# Fitting a nanobody to a helical site on an RNA polymerase

A surface that mixes greasy and polar side chains poses a double problem: a binder must cover the hydrocarbon without burying polar groups that find no partner. The target here, a DNA-directed RNA polymerase from Paenibacillaceae (possibly just one domain), offered such a site, with leucine, isoleucine, valine and methionine among histidine, glutamine and charged residues.

Target sequence: MRDVMELIQLAQKGDHEAEIELINRYEPLINKYARYNGIINEDCKQQMVLEFIMAIRRFDLSRYNYKKEEGFKKQPSID

Starting nanobody: QVQLQESGGGLVQPGGSLRLSCAASGTTYKLYLIGWYRQAPGKERELVASINFFGSTFYAESVEGRFTISRDNVKNTLYLQMNSLKPEDTAMYYCRDVIFDSWGQGTQVTVSS

Predicted starting complex, target first:
């Protein structure tokens, strides 16, 4: 299982395999937010996947890598 | 659920061309995050080409410049134009919708003299 931070970095650079892997790995979370009245709505799932991808693109890796360069590391948060 | 059906595979000589089609049907008609994968005998399934949510295309290094992915949203069909085919392109080719993790049954491409 590849490191999530590595996948995010690759996805931000346009790597489709990393983007697909992140979506696959986080599918339970995506499905949780795509559920409407106890049922996964197809249009909602498509929208939640888009929102997930946009969150990946906005993720600030510099805070994570700052500790690594100066000896500190902090886990990222993803909505 | 989306259902995917590949077609257009076959036997072709090196240097030849084939055009694969993937027709989508079911309750989902939008082909977001859709791509072509292939699996040669004794090898793992690999991503060959894909289109993301933003319409950006990806190609594996081994096929770049020879293969072209496209989609027709009116027909709900994904295409793979395969030119300058080589024996190493011989594989079962699958289309996949990433969002719903749906796979077609595959279409065989065999490149042999």
């Amino acid at each position: 299982m590849r490191d999530v931070m590595e996948l995010i970095q690759l996805a931000q650079k346009g790597d489709h395999e990393a983007e697909i892997e992140l979506i696959n790995r986080y599918e339970p979370l995506i499905n949780k937010y795509a559920r409407y009245n106890g049922i996964i709505n197809e249009d909602c799932k498509q929208q939640m996947v888009l929102e997930f991808i946009m969150a990946i693109r906005r993720f600030d890796l510099s805070r994570y890598n700052y500790k690594k360069e100066e000896g500190f590391k902090k886990q990222p948060s993803i909505d | 659920q989306v259902q995917l059906q590949e077609s257009g595979g076959g036997l072709v000589q090196p240097g030849g061309s084939l055009r694969l089609s993937c027709a989508a049907s079911g309750t989902t008609y939008k082909l977001y995050l859709i791509g072509w994968y292939r699996q040669a005998p004794g090898k793992e399934r690999e991503l060959v080409a894909s289109i993301n949510f933003f319409g950006s295309t990806f190609y594996a290094e081994s096929v770049e410049g020879r293969f072209t992915i496209s989609r027709d949203n009116v027909k709900n069909t994904l295409y793979l134009q395969m030119n300058s085919l080589k024996p190493e392109d011989t594989a079962m080719y699958y289309c996949r919708d990433v969002i719903f993790d749906s796979w077609g049954q595959g279409t065989q491409v065999t490149v042999s003299s």

Both chains are numbered sequentially, without an antibody numbering scheme. All structures and outcomes were computed, so changes in binding reflect a model's judgment of each interface rather than measurements. Each variant was built on the incumbent, the best design so far, and compared with it.

## CDR3 and the edge of CDR1

The first variant combined K30Y and V98Y. Binder Lys30 had only grazed target Gln46, while Val98 rested on target Ile20. The calculation disfavored the pair and could not place the nanobody with confidence. An aromatic ring may have been too large for the space beside Ile20, but either mutation could have been responsible.

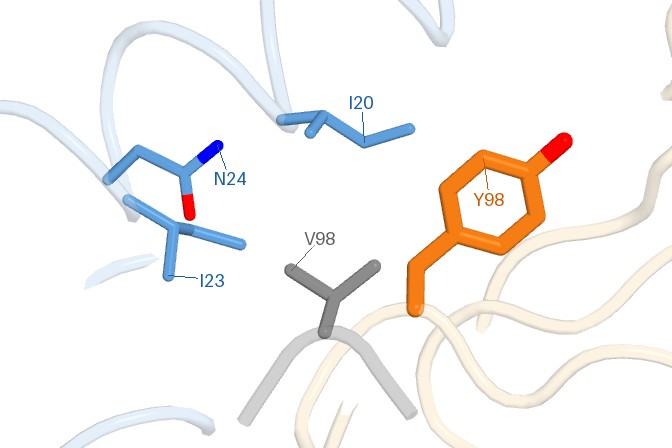
V98Y beside target Ile20, Ile23 and Asn24, with the old side chain gray, the new one orange and target residues blue. Only one of the repeated predictions is pictured each time, with dashes for its possible hydrogen bonds; the text follows the consensus of the predictions, so the two can differ.

I99V shortened a CDR3 side chain that lay against target Lys45, Gln46 and Val49, at a position whose backbone hydrogen-bonded to Lys45. The calculation was indifferent, and the starting design stayed. Valine lost the Gln46 contact but kept the others, suggesting that isoleucine's extra carbon contributed little in this pose.

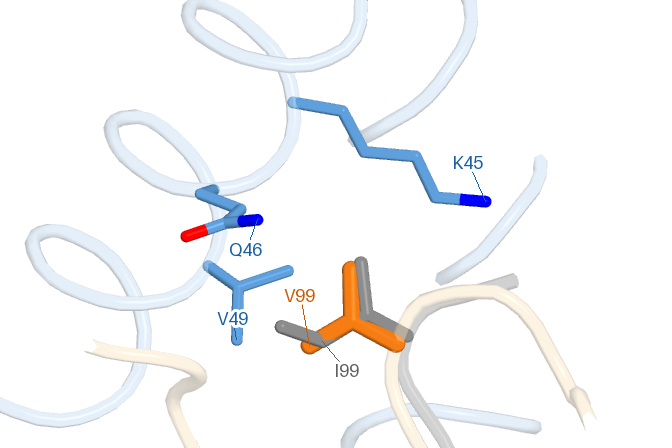
I99V with target Lys45, Gln46 and Val49.

## CDR2 against His16 and the hydrophobic patch

Binder Ser50 formed a hydrogen bond with target His16, and S50I replaced it with a branched hydrocarbon. This variant was disfavored, with no reliable pose. Isoleucine cannot hydrogen-bond through its side chain, and its bulk may also have crowded the histidine.

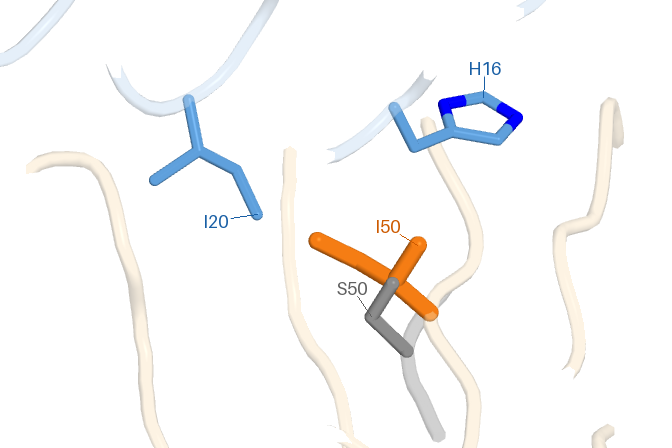
S50I near target His16 and Ile20.

S50T kept a hydroxyl at that position and came with S56A, at a binder serine that just brushed His16. The calculation disfavored these mutations too, leaving the binding mode uncertain. A hydroxyl may not suffice if threonine's added methyl gets in the way, although the change at position 56 prevented a clean conclusion.

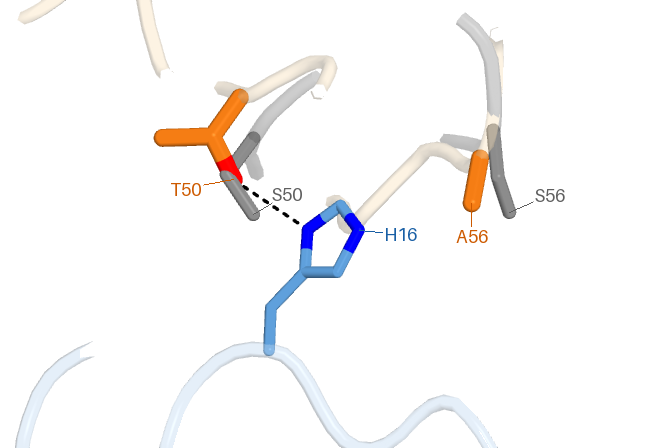
S50T and S56A around target His16.

F54S removed a CDR2 ring that spread across target Leu50, Ile53, Met54 and Arg57. The variant was disfavored by the calculation, and no dependable complex emerged. Serine was probably too small and polar to cover this patch, which had suited phenylalanine's broad, nonpolar face.

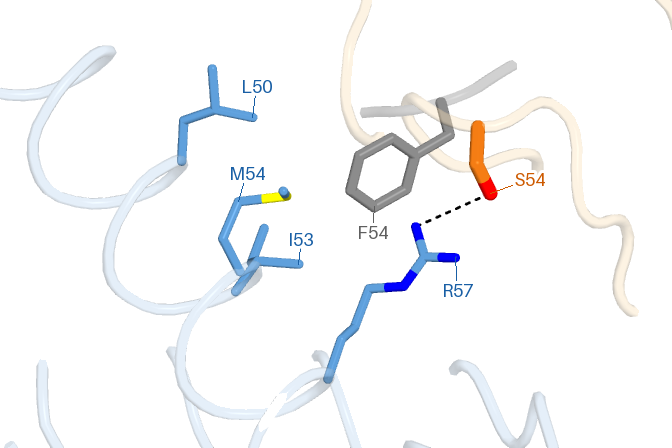
F54S facing target Leu50, Ile53, Met54 and Arg57.

## The Glu42 edge

F100S made the same substitution in CDR3, where binder Phe100 leaned on target Glu42, Lys45 and Gln46. The calculation favored it, and it became the incumbent.

Ser100 touched only Glu42, and the nanobody shifted. Binder Tyr32 now packed against target Glu19 and hydrogen-bonded to it, and exchanged its packing on Gln46 for a backbone hydrogen bond. Backbone bonds from binder Gln1 to Glu42 and from Ile99 to Lys45 were lost. Removing a bulky ring from polar surroundings plausibly let the nanobody settle into a better position.

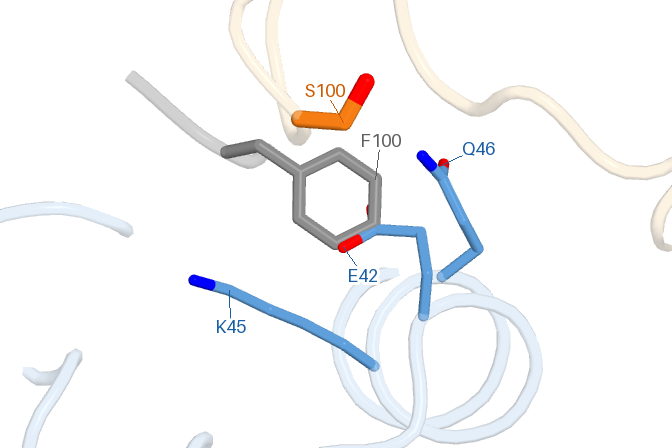
F100S with target Glu42, Lys45 and Gln46.

## Around His16 and Glu19

Binder Phe58 lay against target His16, and F58I exchanged its flat ring for a branched aliphatic group. The calculation strongly disfavored the change and found no convincing pose. Isoleucine may have fitted poorly against the histidine ring while offering no polar interaction in return.

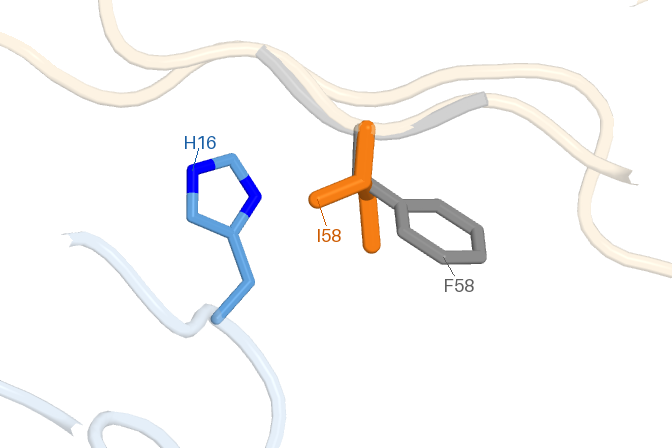
F58I next to target His16.

Y32N was paired with T57S. Binder Tyr32, besides its bonds to target Glu19 and Gln46, packed against Glu19, Val49, Leu50 and Ile53, whereas Thr57 scarcely reached His16. The pair was disfavored.

Asn32 made only a hydrogen bond to Gln46, and Ser57 remained marginal. As the pose moved, binder Leu33 left His16 and Ile20, Asn52 switched its hydrogen bond from Glu19 to His16, and Phe53 met Val49 and Ile53. Loss of the tyrosine's long reach was the likelier cause, though it was not isolated.

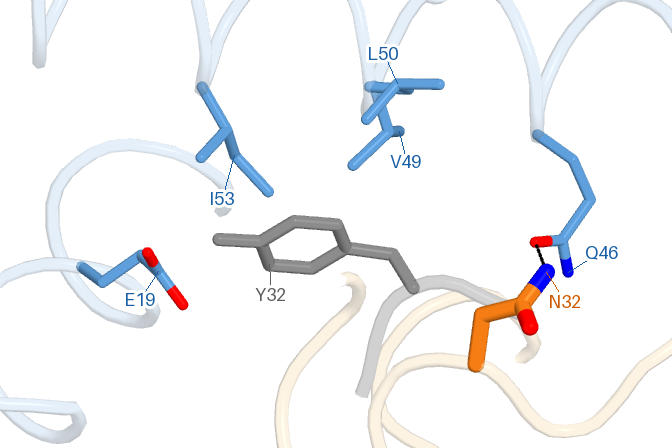
Y32N among target Glu19, Gln46, Val49, Leu50 and Ile53.

S50V put a small hydrophobic residue in place of the binder serine bonded to target His16. It was heavily disfavored, and its placement was unreliable. Isoleucine, threonine and valine all branch at the beta carbon, so the variants at this position together suggested a tight space suited to an unbranched hydrogen-bonding residue.

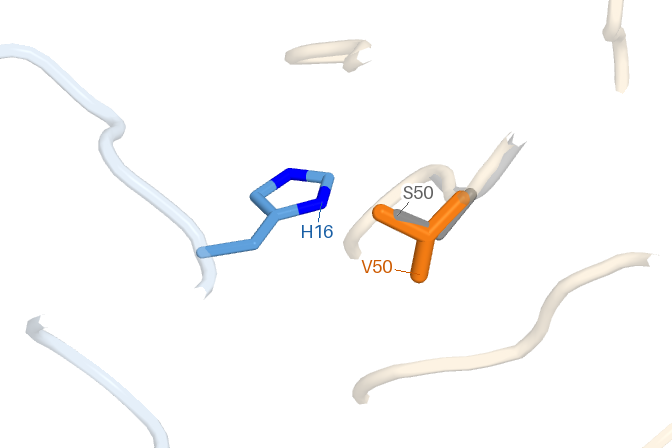
S50V near target His16, laid onto the earlier design's pose.

Y32E introduced a negative charge where the binder's tyrosine bridged target Glu19 and the Val49, Leu50 and Ile53 cluster. The calculation disfavored it by a wide margin and gave no trustworthy pose. Like asparagine, glutamate lacked the ring to cover that cluster, and it may also have been repelled by Glu19.

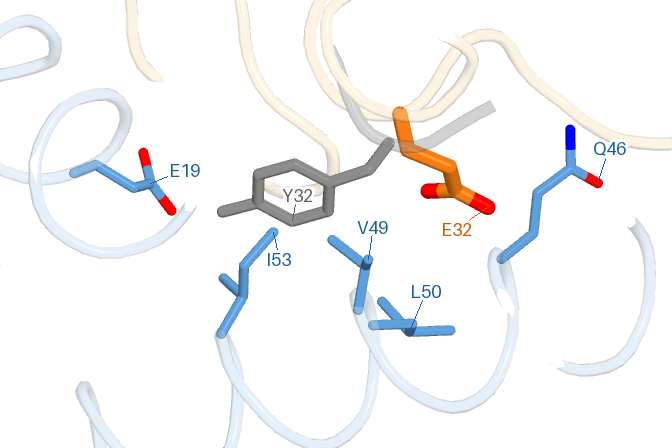
Y32E with target Glu19, Gln46, Val49, Leu50 and Ile53.

S56H and V98M enlarged two binder residues together. Ser56 now hydrogen-bonded to the backbone of target Gly14 and, through its own backbone, to His16, while Val98 still rested on Ile20. This variant was strongly disfavored, with the complex left ill-defined. Crowding at either site was plausible, but their effects could not be separated.

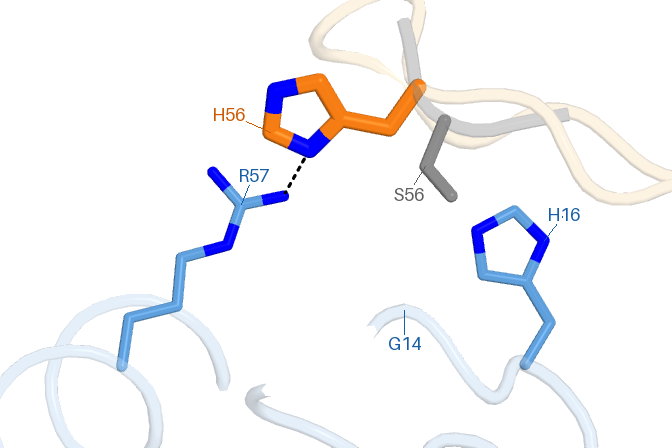
S56H near target Gly14, His16 and Arg57.

F58N replaced the binder ring lying on target His16 with a small amide. Favored by the calculation, it took over as incumbent, with F100S retained.

Asn58 still packed against His16 and added hydrogen bonds to the backbones of Gly14 and His16. Nearby, binder Ser56 gained a further bond to His16. Backbone groups near the start of a helix often lack partners, and an amide can both donate and accept hydrogen bonds. That could explain why asparagine suited a position where isoleucine had not.

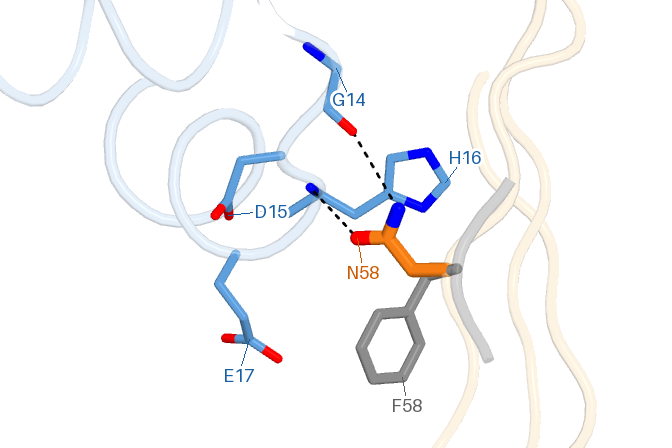
F58N beside target Gly14, Asp15, His16 and Glu17.

## CDR1 and the Gln46 helix

Y29W and Y32M changed two CDR1 tyrosines. Tyr29 lay on target Asp43, and Tyr32 still linked Glu19 to Gln46 and the hydrophobic cluster. The calculation came down hard against the combination and settled on no credible pose. Methionine is greasy but has neither a ring nor a hydroxyl to offer Glu19, which fitted the other results at position 32. The larger tryptophan may also have contributed.

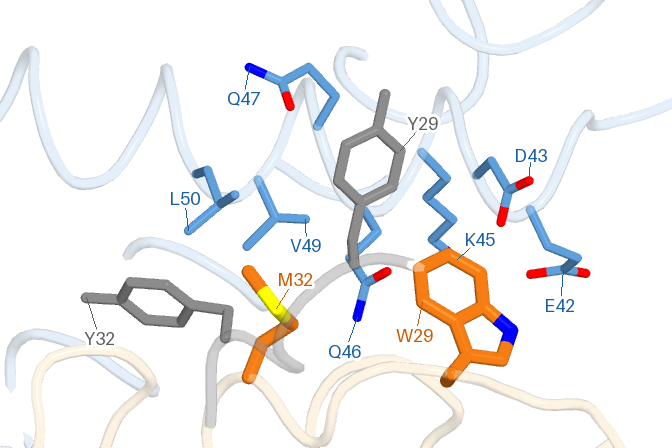
Y32M and Y29W with target Glu42, Asp43, Lys45, Gln46, Gln47, Val49 and Leu50.

In the next variant, L31T altered a binder leucine packed against target Gln46, and S56Y altered the serine bonded to Gly14 and His16. The two together were disfavored.

Thr31 made only slight contact with Gln46. Tyr56 kept the backbone bond to His16, packed on Gly14 and Arg57, and hydrogen-bonded to Arg57, but lost serine's other bonds. The new contacts may not have repaid that loss, although L31T could have shared the responsibility.

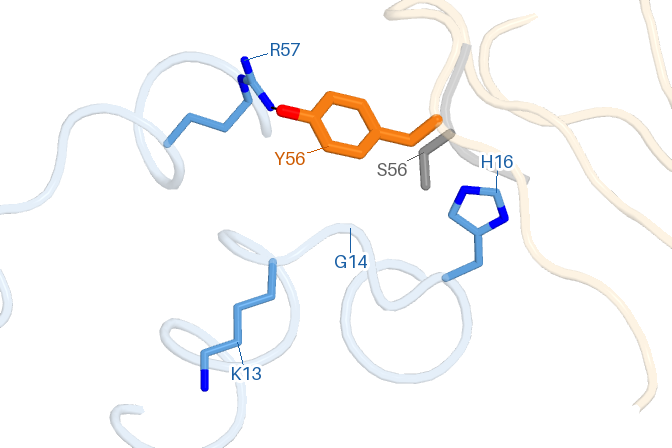
S56Y among target Lys13, Gly14, His16 and Arg57.

L31P was combined with I99V. Binder Leu31 rested on target Gln46, and Ile99, in the pose then current, touched Ile23, Lys45, Gln46 and Val49. The calculation favored this variant, so both mutations joined F58N and F100S in the incumbent.

Pro31 hardly touched Gln46. Val99 gave up Ile23, kept its other packing and restored the backbone bond to Lys45. Elsewhere in the binder, Tyr29 reached Gln46, Tyr32 reached Ile23 and framework Leu47 met Glu17, while Ser56 lost its bond to Gly14. Proline may have steadied CDR1 in a useful shape. However, I99V had been neutral only in an earlier design with a different pose, so neither mutation could take sole credit.

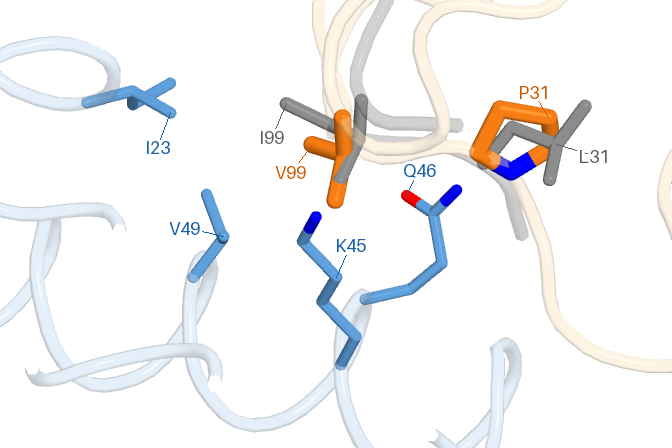
I99V and L31P with target Ile23, Lys45, Gln46 and Val49.

## From the Leu50 patch to the Gly14 loop

L33R and F54I changed two hydrophobic contacts at once. Binder Leu33 sat against target His16 and Ile20, and Phe54 covered Leu50, Met54 and Arg57. The result was sharply disfavored, and the nanobody's position could not be established. Arginine may have pushed a charge into a greasy contact, isoleucine may have covered too little of the patch, or both.

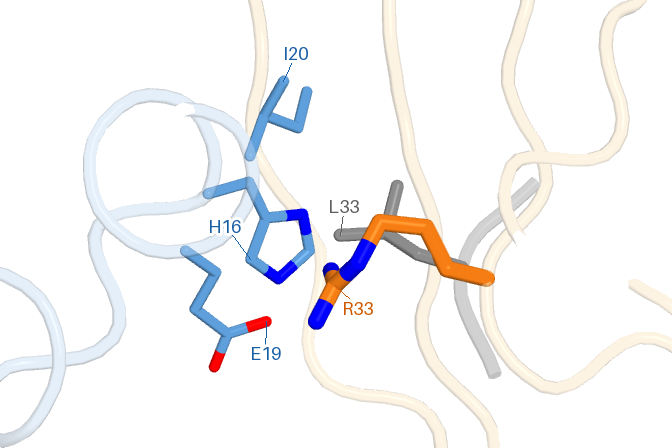
L33R near target His16, Glu19 and Ile20, laid onto the earlier design's pose.

F54Y added just a hydroxyl to the binder ring on target Leu50, Met54 and Arg57. The calculation strongly disfavored it. Tyr54 kept Leu50 and Arg57 but lost Met54, and binder Leu47 came away from Glu17. These modest changes did not fully explain so large a penalty. Taken with serine and isoleucine, the result suggested a need for a ring that was entirely nonpolar.

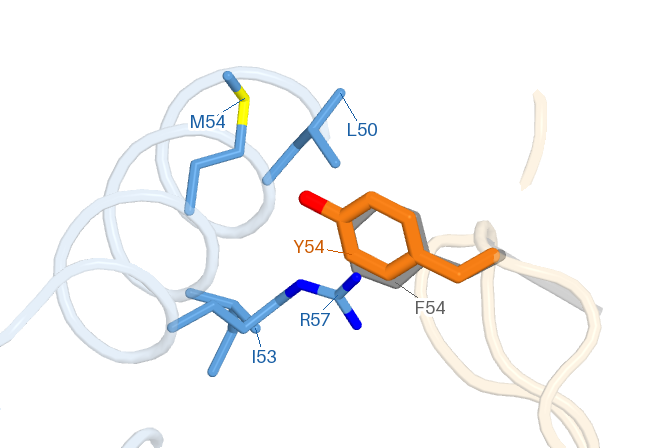
F54Y against target Leu50, Ile53, Met54 and Arg57.

N58K put a long, charged side chain in place of the binder amide bonded to the backbones of target Gly14 and His16. It was disfavored by the calculation. Lys58 still packed on His16 but made neither bond, and binder Asn52 also lost its bond to His16. The position appeared to reward a short amide's geometry more than polarity as such.

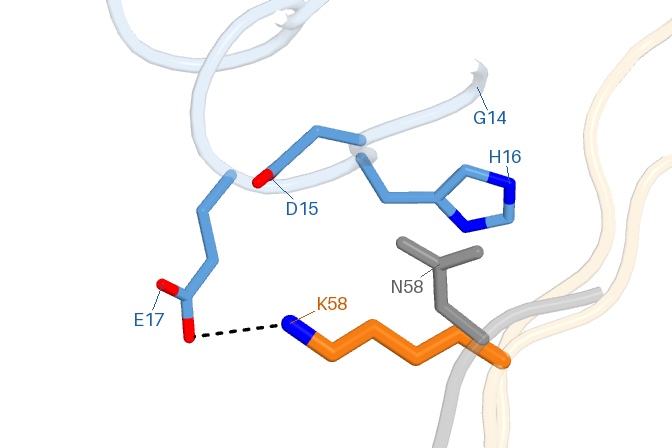
N58K beside target Gly14, Asp15, His16 and Glu17.

## What this target wants from a binder

The best design carried L31P, F58N, I99V and F100S. The calculation favored it strongly over the starting nanobody, and its predicted interface was confident.

Final nanobody: QVQLQESGGGLVQPGGSLRLSCAASGTTYKPYLIGWYRQAPGKERELVASINFFGSTNYAESVEGRFTISRDNVKNTLYLQMNSLKPEDTAMYYCRDVVSDSWGQGTQVTVSS

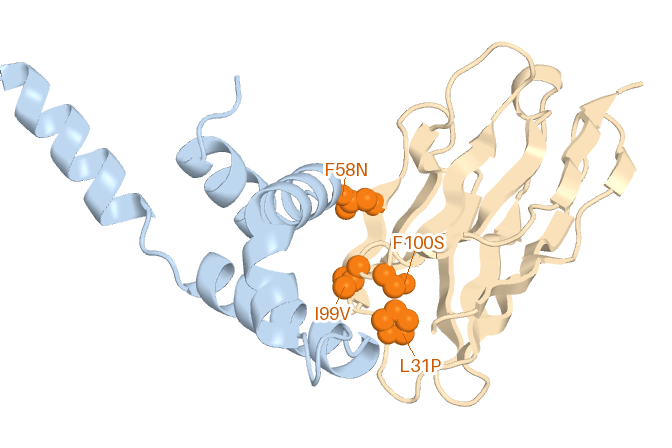
The whole final complex, with the target pale blue, the binder pale orange and side chains that differ from the start as orange spheres.

Around target His16, the predictions favored compact hydrogen-bonding residues: binder Ser50, Asn52, Ser56 and Asn58, the last also reaching the Gly14 backbone. On the hydrophobic surface they favored aromatic rings, with Phe54 over Leu50, Met54 and Arg57, and Tyr32 spanning Ile23, Val49, Leu50 and Ile53 while bonding to Glu19.

Binder Leu33 and Val98 covered target Ile20, though they were only ever changed alongside other residues. Along the Gln46 helix, the calculation preferred a small polar residue at position 100 and, as a pair, Pro31 and Val99. Binder Thr27 and Asp97 added hydrogen bonds to Asp43 and Gln46 but were never varied.

The predictions argued against beta-branched residues at binder position 50, isoleucine or lysine at 58, a bulky phenylalanine at 100, and every replacement tried for Tyr32 or Phe54. Variants with larger residues at 56 or 98, or arginine at 33, were also disfavored, on the less certain evidence of paired mutations.